Side-chain changes in a minibinder against EsxH

The binder covers a long, mostly helical face of the ESAT-6-like protein EsxH from Mycobacterium tuberculosis. Leucine, methionine and aromatic side chains line this surface, with acidic and other polar residues among them. The binder has 86 residues in three helices, the first two of which lie against the target.

Target sequence: MSQIMYNYPAMLGHAGDMAGYAGTLQSLGAEIAVEQAALQSAWQGDTGITYQAWQAQWNQAMEDLVRAYHAMSSTHEANTMAMMARDTAEAAKWGG

Starting binder sequence: SSLEEALEKLKEAARILAESIIRAYKLAKEGKKTGSEGIIRPVKEIKELLYKLAEAIREYLIFILDDEEDETVILYKELLEWLRNN

Structure prediction before any mutation:
């Protein structure tokens, strides 16, 4: 058995952890929305950026973060499957 | 090889994610600075969550790349230091 096969449960656990963090970030964004009326009314409009511009950039940044996270999670899953297939083939080849 | 190609794609995704973490945090700080006293709790919690996210990714990269000196692992070490100091 190769050391890679011992690591597969940890690799799958990392993918689950990564998806969990993305969900937590989205939930935190929703909490900001609950306070949105107070934030919008308190916004200092002469600082060079409006609340609407900031909110749009924030929403885009969160979407980009989640999308990048899902791309990494998908790549991790593909790498895990390729490593498992390679280890299985090597074990069969050498008497596994 | 297809494994080397897959690992390179993983590192590219991790670099894009690090850029996204930095951008999200900078926007959170800008919102707190500009939005006055009305937004206190979420920025601190966003920083803590982004830090935990970066930690998890660095740990994962060390695990899958088996090389703490890899450029992408070092990128995440530097990201964690930046978050801690800002």
């Amino acid at each position: 058995m190769s050391q890679i096969m011992y690591n597969y449960p940890a690799m799958l656990g990392h993918a689950g952890d990564m998806a969990g963090y993305a969900g937590t970030l989205q939930s935190l964004g929703a909490e900001i929305a609950v306070e949105q009326a107070a934030l919008q009314s308190a916004w200092q409009g002469d600082t060079g950026i409006t609340y609407q511009a900031w909110q749009a950039q924030w929403n885009q940044a969160m979407e980009d973060l989640v999308r990048a996270y899902h791309a990494m999670s998908s790549t991790h899953e593909a790498n895990t499957m390729a490593m498992m297939a390679r280890d299985t083939a090597e074990a069969a080849k050498w008497g596994g | 090889s297809s494994l080397e190609e897959a690992l390179e794609k993983l590192k590219e995704a991790a670099r894009i994610l690090a850029e996204s973490i930095i951008r999200a945090y900078k926007l959170a700080k800008e919102g707190k600075k500009t939005g006055s006293e009305g937004i206190i709790r979420p920025v601190k919690e966003i920083k803590e969550l982004l830090y935990k996210l970066a930690e998890a990714i660095r740990e994962y990269l060390i695990f899958i790349l088996d090389d703490e000196e890899d450029e992408t692992v070092i990128l995440y070490k530097e990201l964690l230091e930046w978050l801690r100091n800002n």

All structures and effects on binding described here are computed, and none is measured. Each step makes changes to the running best, initially the starting binder, and is judged against it.

Step 1. S2G changes a helix 1 serine with no lasting target contact, and F63M replaces a helix 2 phenylalanine that rests on target Asn7, Ala10 and Met11. The pair is predicted to weaken binding and is set aside. The variant has no reliably modelled placement, so its contacts cannot explain the result. Losing the aromatic ring or loosening the helix with glycine could each contribute.

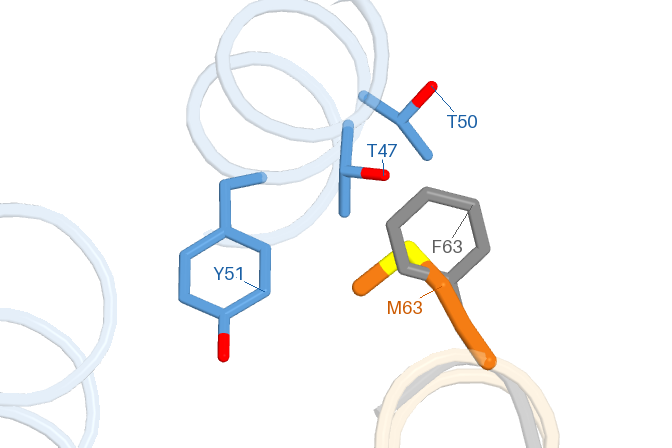
F63M with target Thr47, Thr50 and Tyr51, the old binder laid onto the new pose, showing the old side chain in gray, the new in orange and target residues in blue. In every panel, a dashed line is a polar contact in that particular model; only those that persist from model to model count as bonds in the text.

Step 2. L27I, F63E and W82Y are combined. Binder Leu27 touches target Gln57 and Trp58 and makes a backbone hydrogen bond to Trp54; binder Phe63 covers the patch around target Met11, while Trp82 in helix 3 is outside the interface. Predicted binding stays about the same, and the running best stands. Ile27 adds packing against target Trp54, whereas Glu63 only grazes the target, so a gain may offset a loss.

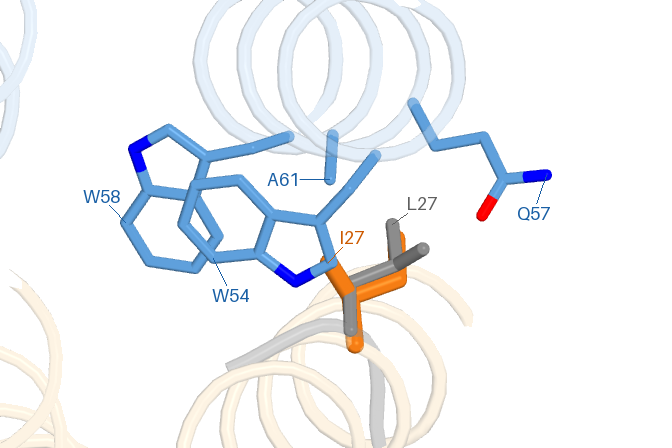
L27I with target Trp54, Gln57, Trp58 and Ala61.

Step 3. A24W and G35W enlarge two small residues: Ala24 in helix 1 brushes target Trp58 and Ala61, and Gly35 in a loop brushes target Ala42 and Trp43. The changes are predicted to leave binding much as it is and are not kept. Trp24 lies against target Trp58, Ala61, Met62 and Leu65, and Trp35 against target Leu39, Trp43, Tyr51 and Trp54. Binder Leu27 and Ile46 lose target Trp58, however, suggesting that the bulk trades existing contacts for new ones.

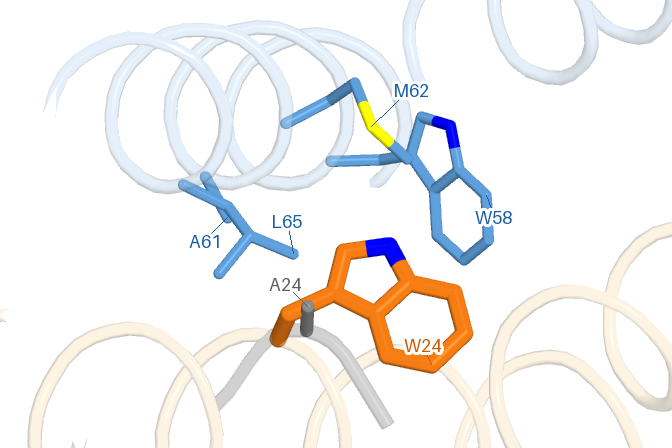
A24W with target Trp58, Ala61, Met62 and Leu65.

Step 4. L27V shortens the leucine beside target Gln57 and Trp58. In helix 2, I46L alters a contact with target Leu28, Ile32 and Trp58, and I64A one with target Met11 and Met83. Little difference in binding is predicted, so the running best remains. Val27 adds packing on target Trp54, Leu46 retains only target Ile32, and Ala64 scarcely reaches the target. New contacts elsewhere, including a backbone hydrogen bond from binder Gly31 to target Gln36, may compensate.

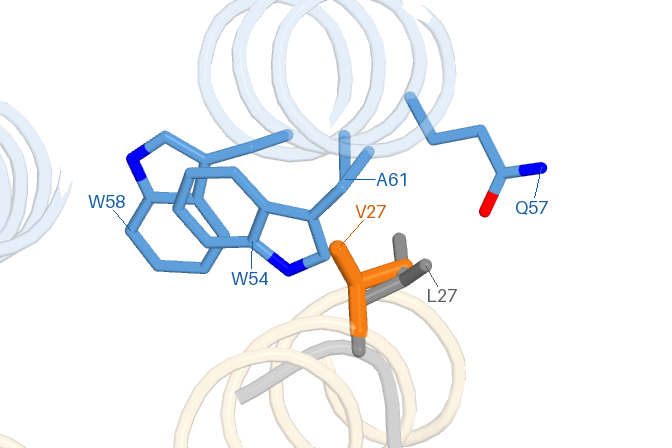
L27V with target Trp54, Gln57, Trp58 and Ala61.

Step 5. T34W replaces a threonine that touches target Trp43 and shares a backbone hydrogen bond with Gln44. R41K alters the salt-bridge partner of target Glu31, and E45L replaces a glutamate lying on target Leu28 near that same acid. Together they are predicted to impair binding and are dropped. No dependable pose emerges, leaving the cause unresolved.

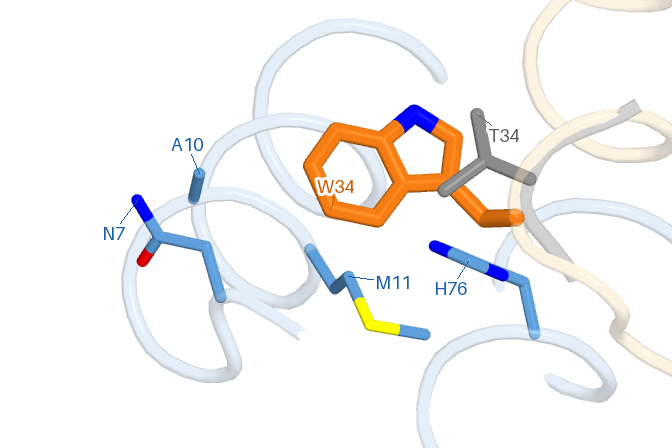
T34W with target Asn7, Ala10, Met11 and His76, the old binder laid onto the new pose.

Step 6. L27I, at the leucine against target Gln57 and Trp58, is paired with A56Q, at a helix 2 alanine against target Tyr21. This combination is predicted to strengthen binding and becomes the running best. Ile27 adds packing on target Trp54, and Gln56 both touches and hydrogen-bonds to target Tyr21. Binder Ser36 also gains a hydrogen bond to target Glu35. An amide plausibly suits the tyrosine's polar edge, although neither change is tested alone.

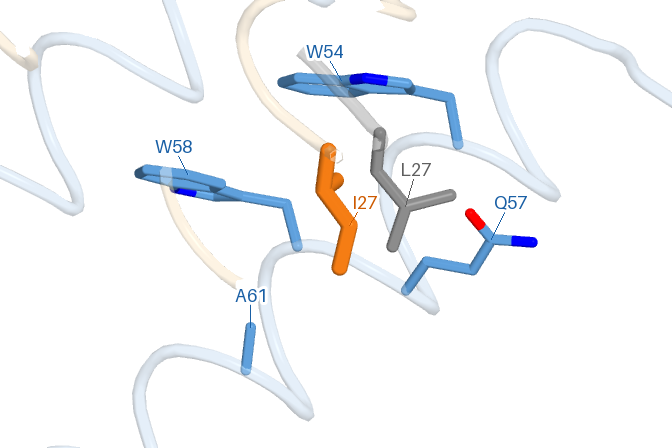
L27I with target Trp54, Gln57, Trp58 and Ala61.

Step 7. A24Q lengthens an alanine that skims target Trp58, Ala61 and Met62, while R41K replaces the arginine paired with target Glu31. Binding is predicted to weaken, and neither change is kept. Gln24 packs against those three residues and target Leu65, and hydrogen-bonds to the Met62 backbone. Lys41 finds no stable partner, and the binder shifts, with Ser36 and Ile39 losing target Glu35. These losses may outweigh the added packing.

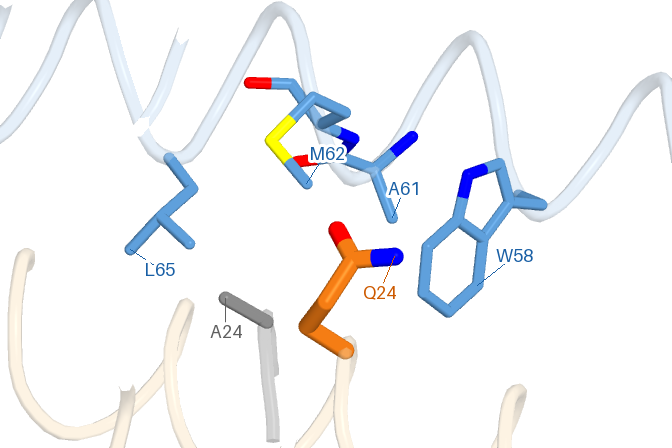
A24Q with target Trp58, Ala61, Met62 and Leu65.

Step 8. S2E, at a serine with no regular target partner, accompanies R41K, at the salt bridge to target Glu31. The two are predicted to impair binding, leaving the running best in place. Neither new side chain holds a target contact, and binder Ser36 and Ile39 again lose target Glu35. The resemblance to step 7 suggests that lysine at position 41 is costly when it finds no acidic partner.

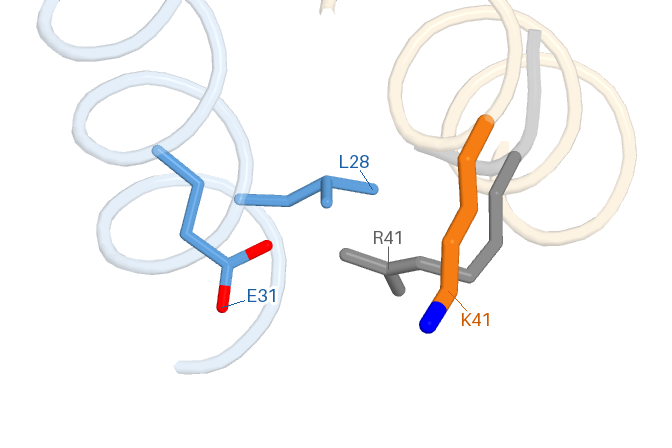
R41K with target Leu28 and Glu31.

Step 9. I57V and Y60I shrink two helix 2 residues that touch target Met72; Tyr60 also packs against and hydrogen-bonds to target His76. Binding is predicted to be essentially unchanged, and the pair is not adopted. Val57 still reaches target Met72, while Ile60 meets target His14, Met18 and His76. Nonpolar packing appears able to stand in for the tyrosine's hydrogen bond.

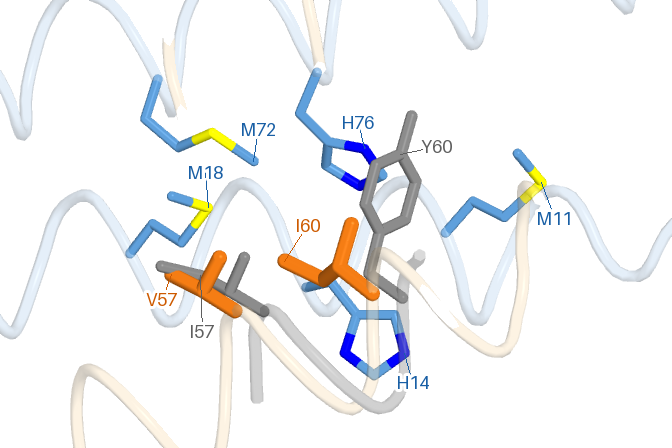
Y60I and I57V with target Met11, His14, Met18, Met72 and His76.

Step 10. I27V trims the residue against target Trp54, Gln57 and Trp58, I39T the one against target Ile32 and Glu35, and Y60I the one against target Met72 and His76. The prediction is for similar binding, and the running best holds. Val27 keeps its partners, Thr39 disengages, and Ile60 touches target His14 and His76. Binder Arg41 loses its salt bridge, perhaps balanced by gains such as a hydrogen bond from binder Ser2 to target Arg86.

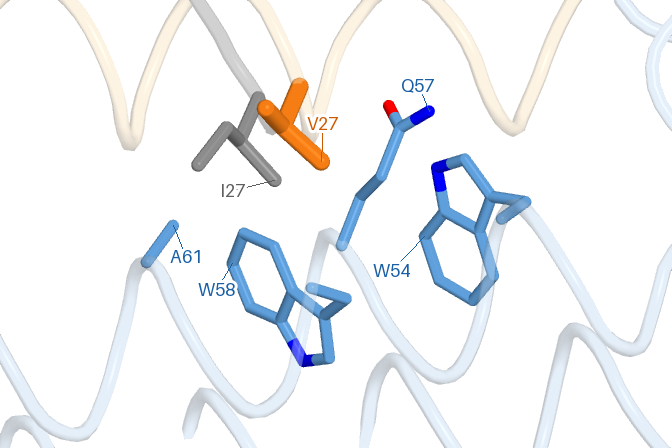
I27V with target Trp54, Gln57, Trp58 and Ala61.

Step 11. A28I enlarges an alanine on target Trp58, I39N puts an amide at the contact with target Ile32 and Glu35, and L53M replaces a leucine on target Tyr69. The set is predicted to weaken binding and is discarded. Ile28 adds target Ile32, Asn39 switches to target Leu39 and a hydrogen bond with Gln36, and Met53 adds target Tyr21 and Leu25. Although binder Ser36 loses its bond to target Glu35, the contacts offer no clear explanation.

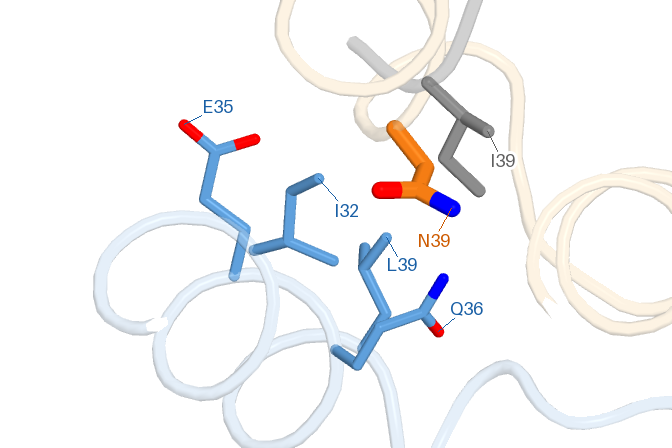
I39N with target Ile32, Glu35, Gln36 and Leu39.

Step 12. I39H, R41K and P42I fall early in helix 2, where Ile39 touches target Ile32 and Glu35, Arg41 pairs with target Glu31, and Pro42 rests on target Leu28, Glu31 and Ile32. They are predicted to have little net effect on binding and are not retained. The binder shifts: His39 and Ile42 reach target Leu39, and Lys41 forms a salt bridge with target Glu35. That pairing may explain why the lysine is tolerated here.

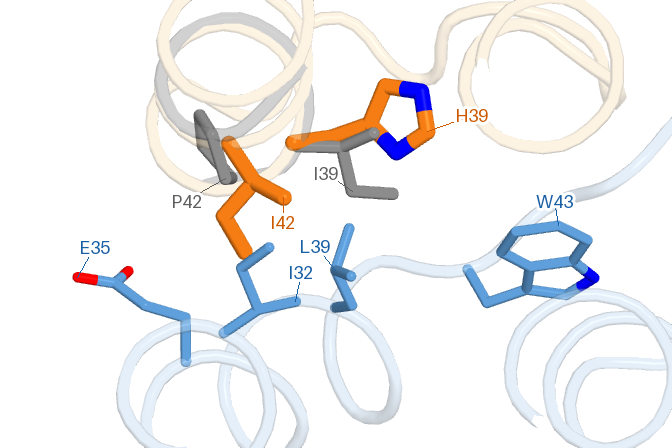
P42I and I39H with target Ile32, Glu35, Leu39 and Trp43, the old binder laid onto the new pose.

Step 13. L7Q changes a helix 1 leucine that grazes target Asn79, P42K the proline on target Leu28, Glu31 and Ile32, and Y60I the tyrosine on target Met72 and His76. The three are predicted to improve binding and are carried forward. Gln7 makes a backbone hydrogen bond to target Asn79, and Ile60 touches target His76. Lys42 keeps the proline's packing and forms salt bridges with target Glu31 and Glu35, while binder Arg41 loses its bridge and Gln56 its hydrogen bond to target Tyr21. Charge pairing and a more helix-compatible residue at position 42 are plausible causes, though not isolated.

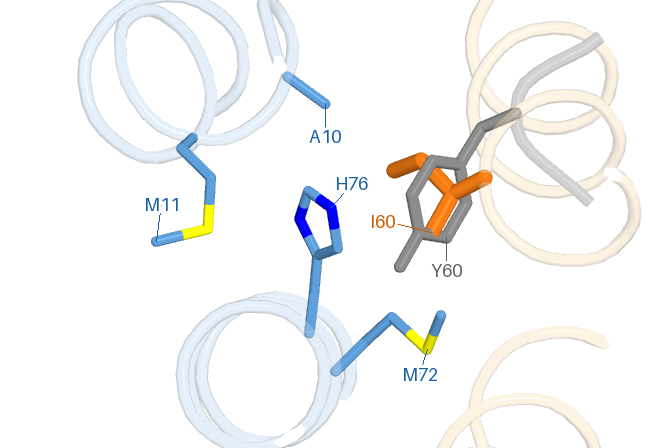
Y60I with target Ala10, Met11, Met72 and His76.

Step 14. K9A shortens a helix 1 lysine that brushes target Thr75, L53I reshapes the leucine on target Tyr21 and Tyr69, and D66Q neutralizes a loop residue outside the interface. Binding is predicted to strengthen, making this the running best. The new residues show the same contacts as the old. Elsewhere, binder Glu30, Ile46 and Gln56 gain packing on target Ile49, Ile32 and Tyr21, respectively, so the benefit may come indirectly from closer seating.

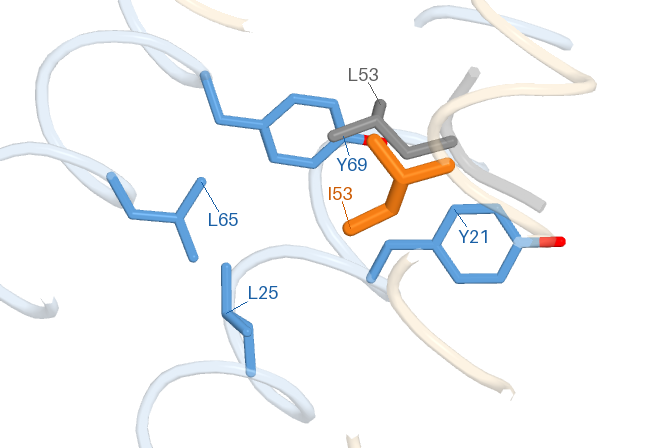
L53I with target Tyr21, Leu25, Leu65 and Tyr69.

Step 15. Q7H replaces the glutamine bonded to target Asn79, S20W a helix 1 serine on target Leu65, and F63M the phenylalanine on target Asn7, Met11 and Met83. Predicted binding is about level, and the changes are not kept. His7 adds a hydrogen bond to target Asn79, and Met63 retains only target Met11. Trp20 reaches target Asp64, which loses its salt bridge with binder Arg23. Gains and losses probably cancel.

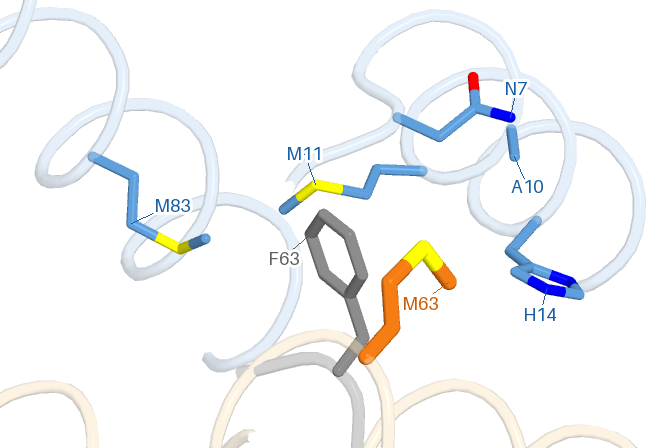
F63M with target Asn7, Ala10, Met11, His14 and Met83.

The best design overall comes from step 14 and carries L7Q, K9A, L27I, P42K, L53I, A56Q, Y60I and D66Q. It is predicted to bind far better than the start, and its interface is modelled with confidence.

Final binder sequence: SSLEEAQEALKEAARILAESIIRAYKIAKEGKKTGSEGIIRKVKEIKELLYKIAEQIREILIFILQDEEDETVILYKELLEWLRNN

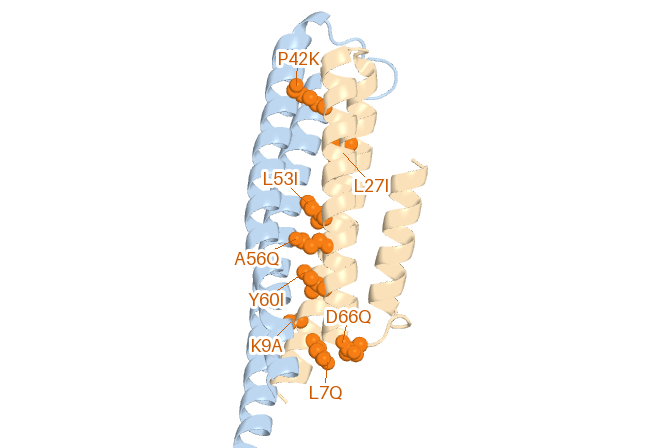
The whole final complex, with the target pale blue, the binder pale orange and side chains that differ from the start as orange spheres.

Against EsxH, the predictions favor a largely aliphatic face spread over two helices. On helix 1, binder Leu10 and Leu17 cover the region around target Met72, and Ile27 meets target Trp54 and Trp58. On helix 2, binder Ile46, Leu49 and Ile53 cover target Tyr21, Leu25, Leu28 and Ile32, while binder Ile60, Phe63 and Ile64 extend the contact to target His76, Met11 and Met83. Beta-branched side chains appear to suit positions 27, 53 and 60.

Around this core, the favored design places a lysine at position 42 beside target Glu31 and Glu35, an arginine at 23 beside target Asp64, and an amide at 56 beside target Tyr21 and Tyr69. The predictions caution against leaving a lysine at 41 without an acidic partner, and show no net gain from variants with tryptophan at 20, 24, 34 or 35. Because every step combines changes, these preferences are better supported as combinations than as single substitutions.